# Designing a minibinder against a Pseudomonas DUF1652 protein

This site on the DUF1652 domain-containing protein from Pseudomonas mixes greasy helical surface with serines, threonines and charged side chains. A binder has to cover the nonpolar parts while paying for any polar group it pulls out of water.

Target: MISFLELRHILETSFLPTCCICEVDVNQILTIRLISPTTHEVELTVTGIDAQSLTSSRAMARLVMEIKEEARSQASQPVKPYQRKIT

Starting binder: PSEEEEEEMDREVEEVYKEIAKNPEYAKEFEERLEEVPEKLREYVLFALAANYYDVKNGEGYSPEEAVEFVLEALRLLVERLKKQ

In silico complex, binder last:
Amino acid sequence: MISFLELRHILETSFLPTCCICEVDVNQILTIRLISPTTHEVELTVTGIDAQSLTSSRAMARLVMEIKEEARSQASQPVKPYQRKIT
Amino acid sequence: PSEEEEEEMDREVEEVYKEIAKNPEYAKEFEERLEEVPEKLREYVLFALAANYYDVKNGEGYSPEEAVEFVLEALRLLVERLKKQ
Repeated sequence: MISFLELRHILETSFLPTCCICEVDVNQILTIRLISPTTHEVELTVTGIDAQSLTSSRAMARLVMEIKEEARSQASQPVKPYQRKIT
Repeated sequence: PSEEEEEEMDREVEEVYKEIAKNPEYAKEFEERLEEVPEKLREYVLFALAANYYDVKNGEGYSPEEAVEFVLEALRLLVERLKKQ
């Protein structure tokens, strides 16, 4: 329904201020890379996203929420949470 | 998405609208920029802007007004990108 170019612009906006690079291949598989605006390092790469599954605004919003949750989980890697008591 | 996730998404957008409405000049600009977004994309854009609002407020310590200003800048940028295809 919406074009990949339109989807890319919206996805890249969704992660601001984190830089987001969204690429699609010939099979309509998306790769999303999140890059820290301060360190310029790739914080997360998500591959294998079927662009055709993003058929609604809510499907896109869910994807964005899931990627942000994964990015937060990655950011806590190798640092132990000192005050976490919940599983 | 589950019904709970959909309700949360809707509440997030509603909260952004409420915060924007506190400043008539921001509200006017927000509606003007949204009118420049093709109707088929508007809900996509609203969810993206709500995500931005909460990221900067919760993650970067922005005040509600600063978060609204960030949202308006993100919307301006998005509109510009959509026009430059």

The 85-residue binder lays helix 3 across target I2, I10, S14 and S57, with helix 1 beside target R58 and R62, and helix 4 reaching target H9 and L16. Below, residues are the binder's unless marked as the target's, and the baseline is the best design so far. None of these binders has been made or assayed; structures and outcomes alike are computed.

## F47E+A48Y

In helix 3, F47 rests against target S57, R58 and A61, and A48 against target S14. As a result of the pair, a great deal of predicted affinity is lost. E47 no longer reaches target A61, although Y48 adds contact with target I10 and a hydrogen bond to target T13. Lost aromatic coverage or crowding by the tyrosine could be responsible.

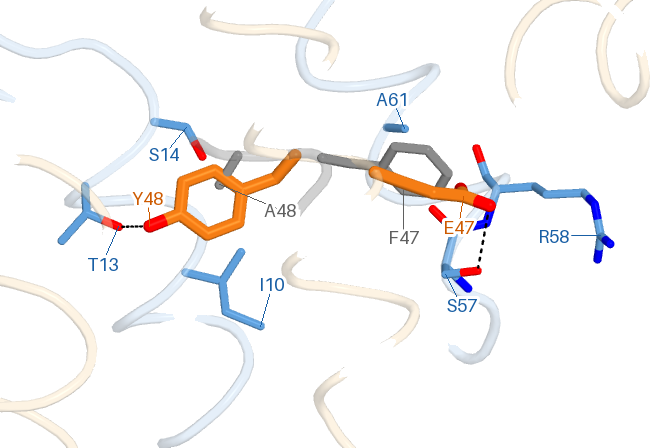
F47E+A48Y near target I10, T13, S14, S57, R58 and A61, with old side chains gray, new ones orange and target residues blue. Throughout, dashed lines are the polar contacts of just the one model drawn; a bond that most other predictions lack is treated as absent in the text.

## P1G+L77F

The terminal P1 has no stable target contact, and L77 in helix 4 grazes target L16. These substitutions leave an equally good binder in the prediction. Neither new residue holds on to the target, which suggests both positions are peripheral.

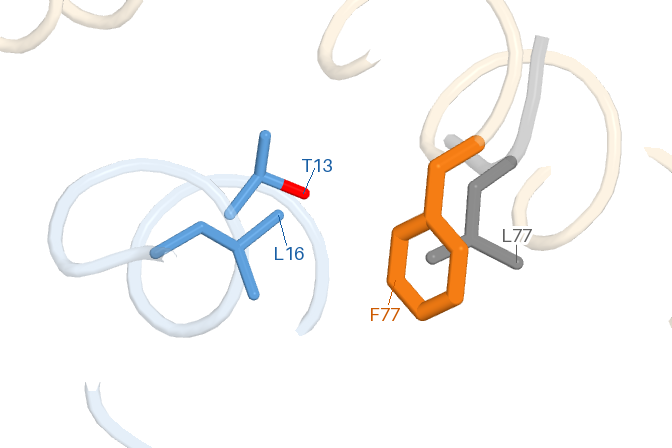
L77F with target T13 and L16.

## E12N

E12 sits in helix 1 without a lasting partner on the target. Swap in asparagine and the design is expected to bind much like the baseline. N12 also stays clear of the target, so the charge here probably matters little.

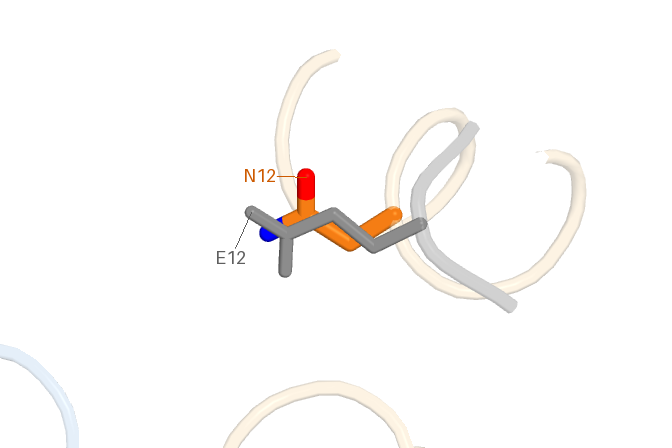
E12N, with no target residue close enough to draw.

## P1S+Y44F

P1 is off the interface, while Y44 in helix 3 lies among target I2, I10, S56, S57 and M60. Predicted affinity is gained, and this design becomes the baseline. S1 stays free, and F44 keeps the tyrosine's neighbors and adds target T55. A ring without a hydroxyl may suit this largely nonpolar patch better, though neither substitution is tested alone.

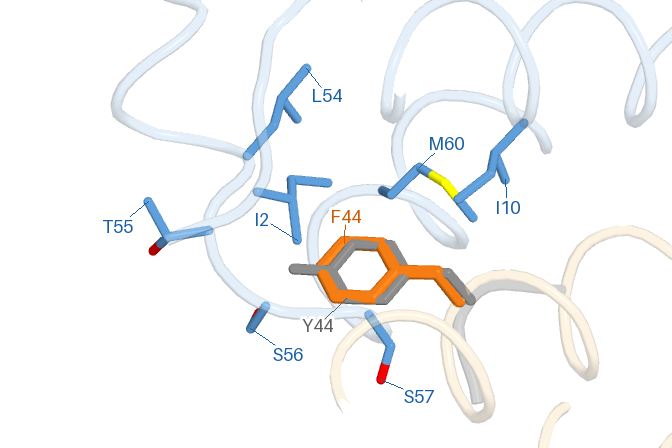
Y44F among target I2, I10, T55, S56, S57 and M60.

## E6D

In the baseline, E6 of helix 1 leans on target R58 and forms a salt bridge with target R62. E6D leaves modelled binding about as strong as before. D6 pairs with both arginines and makes a backbone hydrogen bond with target R58, while M9 loses target R62. Either acid seems to serve.

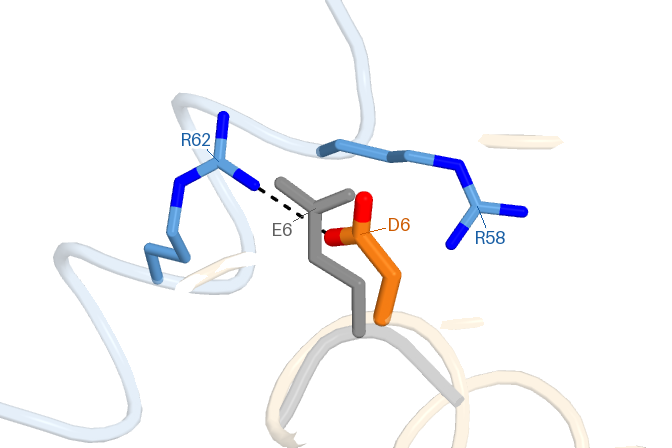
E6D beside target R58 and R62.

## Y62W

Y62 is a loop residue with no persistent target contact. Put in tryptophan and the binder ends up level with the baseline in computed affinity. The larger ring finds no partner either, the likely reason nothing shifts.

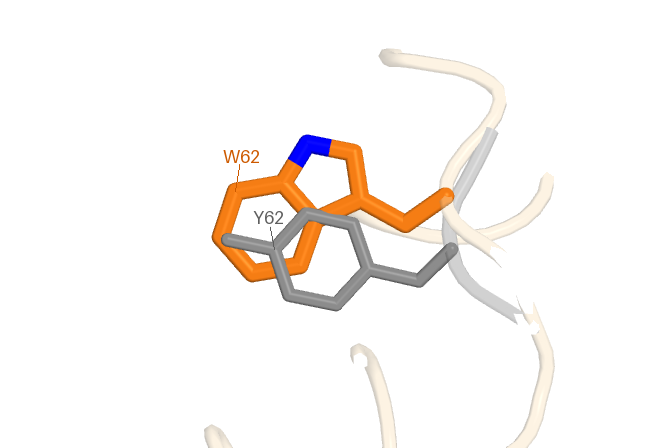
Y62W, with no target residue near enough to show.

## L41Y

L41 in helix 3 touches target I2, E6 and I10. With tyrosine here, predicted affinity is lost. Y41 trades target I2 for target M60, F44 also leaves target I2 while gaining other contacts, and K40 loses its salt bridge to target E6. The ring appears to rearrange a corner that leucine fits better.

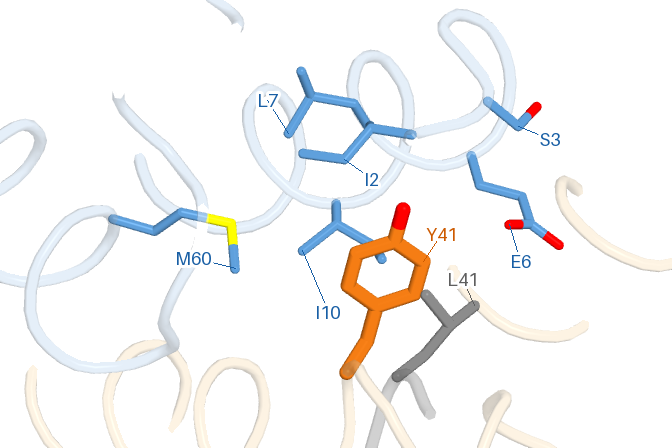
L41Y with target I2, E6, I10 and M60.

## M9Q+F47I

M9 in helix 1 contacts target A61 and R62, and F47 covers target S57, R58 and A61. The pair leaves a much weaker predicted binder. Q9 gives up the methionine's contacts for a hydrogen bond to target R58, while I47 retains the ring's partners. Poorer nonpolar coverage around target A61 is plausible, from either substitution or both.

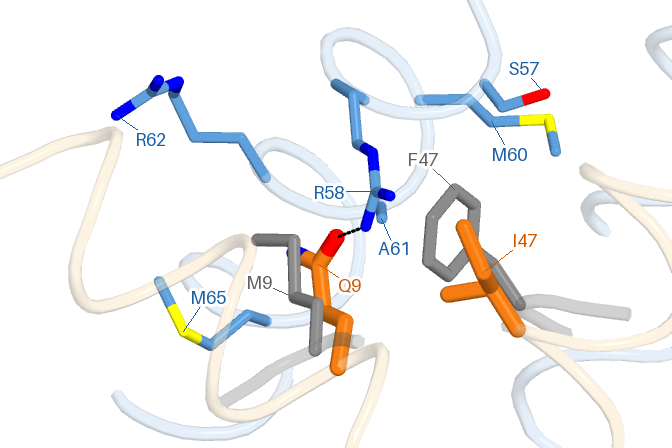
M9Q+F47I near target S57, R58, A61 and R62.

## E43N

E43 in helix 3 lies against target S57 and hydrogen-bonds to it. Swap in asparagine and the binder ends up weaker in the model. N43 only brushes that serine, probably because it is too short to keep the bond.

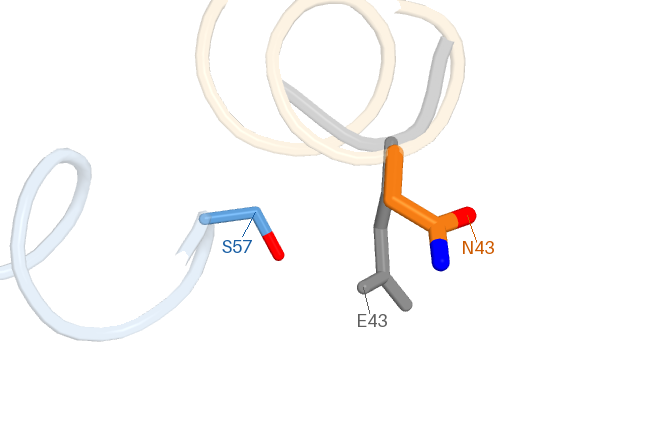
E43N next to target S57.

## S2R+D10F

In helix 1, S2 skims target R62 and D10 forms a salt bridge with target R58. These substitutions cost predicted affinity. R2 and F10 each make only glancing contact with the respective arginine. Removing an acid and adding a positive charge could both be unfavorable beside this basic patch.

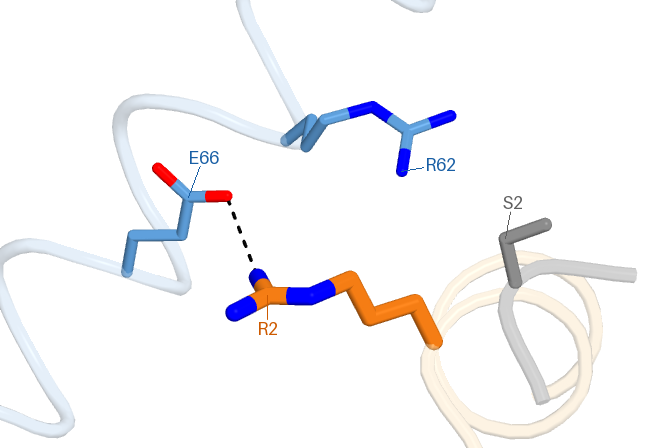
S2R with target R62 and E66.

## L41H+F47N

L41 meets target I2, E6 and I10, and F47 meets target S57, R58 and A61. This pair leaves the binder far weaker by prediction. H41 hydrogen-bonds to target E6 but loses target I10, N47 keeps only target S57, and the K40 salt bridge goes. Both polar replacements shed nonpolar contact, a likely cause of the drop.

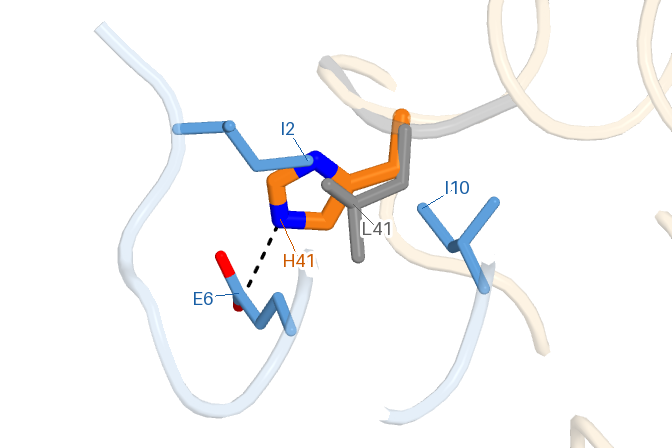
L41H beside target I2, E6 and I10.

## E6A+F70M

E6 engages target R58 and R62, and F70 in helix 4 sits on target L16 and P17. With both swapped, the design is predicted to bind about like the baseline. A6 loses the salt bridge, while M70 keeps the ring's partners. N52 also exchanges its hydrogen bonds to the target backbone for one to target K68, and D55 pairs with target R72, so gains may offset losses.

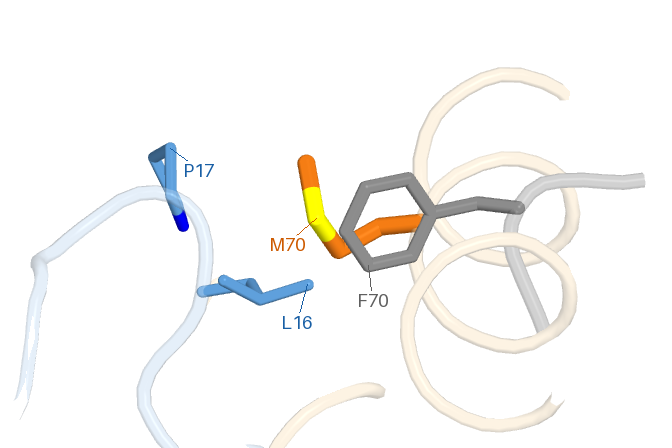
F70M against target L16 and P17.

## F44E+A51L

F44 occupies the patch around target I2, I10 and M60, while A51, further along helix 3, lightly touches target S14 and K68. As a result of the pair, computed affinity falls. L51 reaches target V64 and M65, but E44 loses target T55 and S56. Placing a carboxylate among nonpolar side chains is probably costly, although the leucine's own effect is unknown.

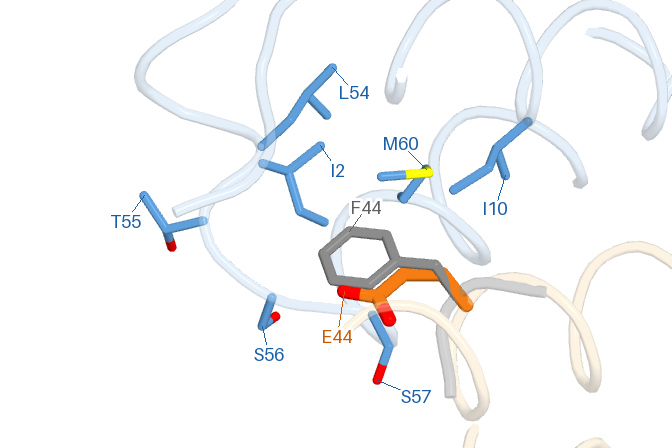
F44E among target I2, I10, T55, S56, S57 and M60.

## N52A

N52 in helix 3 hydrogen-bonds to the backbone of target T13 and S14. N52A leaves a much stronger predicted binder and is carried forward into the baseline. A52 only grazes target T13, S14, L16 and K68, but A48 now contacts target T13 and A51 settles on target S14. The small side chain may let the helix sit closer, and the amide's bonds may never have repaid the cost of stripping its water.

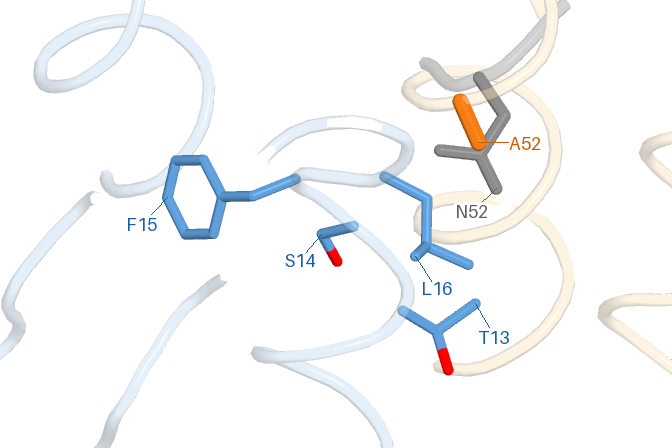
N52A near target T13, S14, F15 and L16.

## E5Y+F44W

E5 in helix 1 pairs with target R62 and touches target M65, while F44 contacts target I2, I10, S56, S57 and M60. Swap in both aromatics and expected binding stays near the new baseline. Y5 lies along target R62, M65 and E66 and hydrogen-bonds to target E69, and W44 adds target L7 and T55. Losing the E5 and K40 salt bridges may cancel the extra contact.

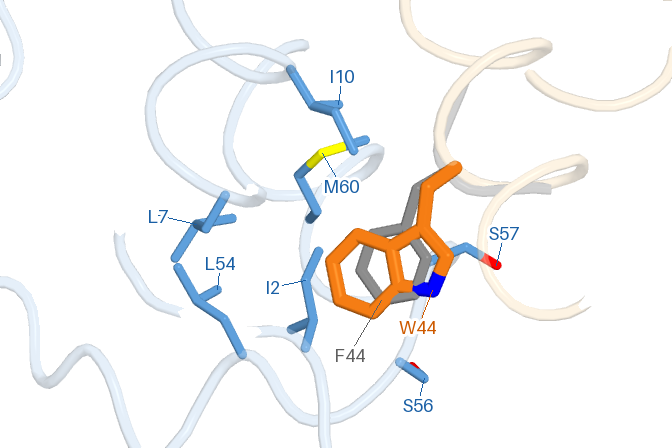
F44W with target I2, L7, I10, S56, S57 and M60.

## D10S+V56Y

D10 pairs with target R58, and V56 in helix 3 touches target P17. With these substitutions, much predicted affinity is lost. S10 lets go of the target, Y56 moves to target L16 and bonds to its backbone, and F44 loses target I10. The missing salt bridge, a shift forced by the tyrosine, or both could explain it.

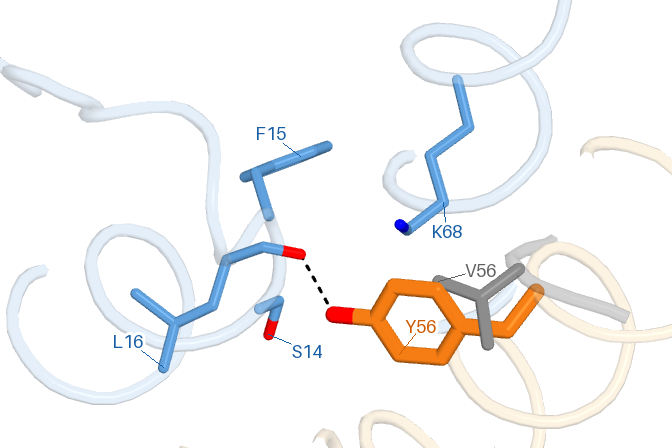
V56Y near target S14, F15, L16 and K68, with the old binder laid onto the new pose.

## L78T

L78 in helix 4 rests on target H9, I10 and T13. L78T leaves an equally good binder in the model. T78 replaces those contacts with a hydrogen bond to target T13, while L41 regains target I10 and R81 pairs with target E12, which may compensate.

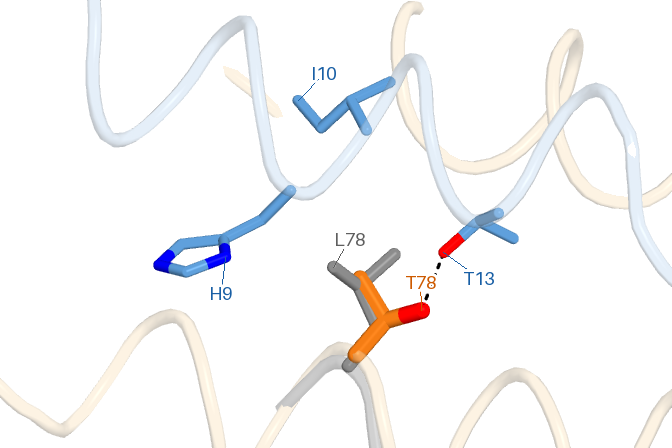
L78T beside target H9, I10 and T13.

## Q85F

The terminal Q85 touches target L5 and E6. Swap in phenylalanine and the design ends up a weaker predicted binder. F85 retains only target L5, so a polar side chain may suit this edge better, though the contacts offer little further explanation.

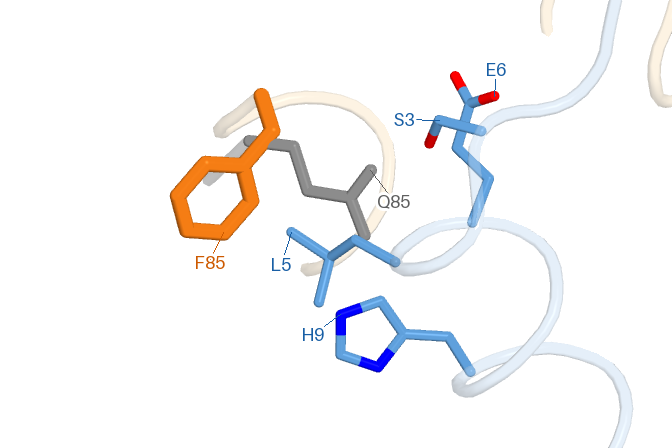
Q85F with target S3, L5, E6 and H9.

## P1S+Y44F+N52A

The best design overall carries these three substitutions. It is predicted to bind far better than the start, with a confidently modelled interface.

Final binder: SSEEEEEEMDREVEEVYKEIAKNPEYAKEFEERLEEVPEKLREFVLFALAAAYYDVKNGEGYSPEEAVEFVLEALRLLVERLKKQ

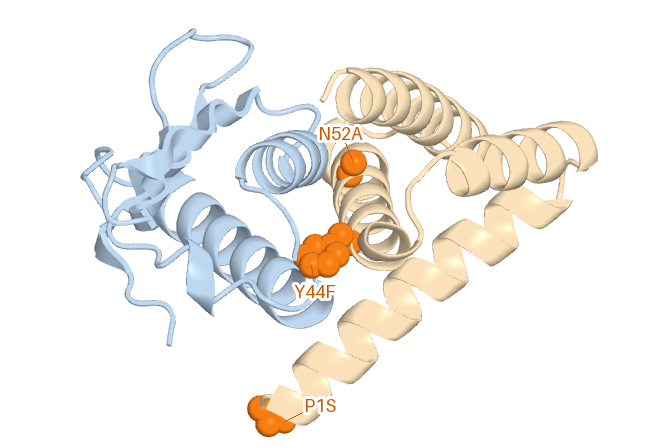
The final complex, with the target pale blue, the binder pale orange and side chains that differ from the start as orange spheres.

## What this target wants

The predictions favor an interface built on helix 3: phenylalanine at 44 against target I2, I10 and M60, leucine at 41, and phenylalanine at 47 over target A61. Tryptophan at 44 appears tolerated. Every design replacing F47 fares much worse, though each carries a second substitution. Near target T13 and S14, small side chains are favored, most clearly alanine at 52, with alanines retained at 48 and 51.

Around that core, the models favor glutamate at 43 for target S57 and probably aspartate at 10 for target R58, while positions 5, 6, 70 and 78 are more forgiving. They argue against polar replacements for the core's nonpolar residues, and against rings at 41, 85 and possibly 48 and 56. An added hydrogen bond or contact does not by itself raise predicted affinity.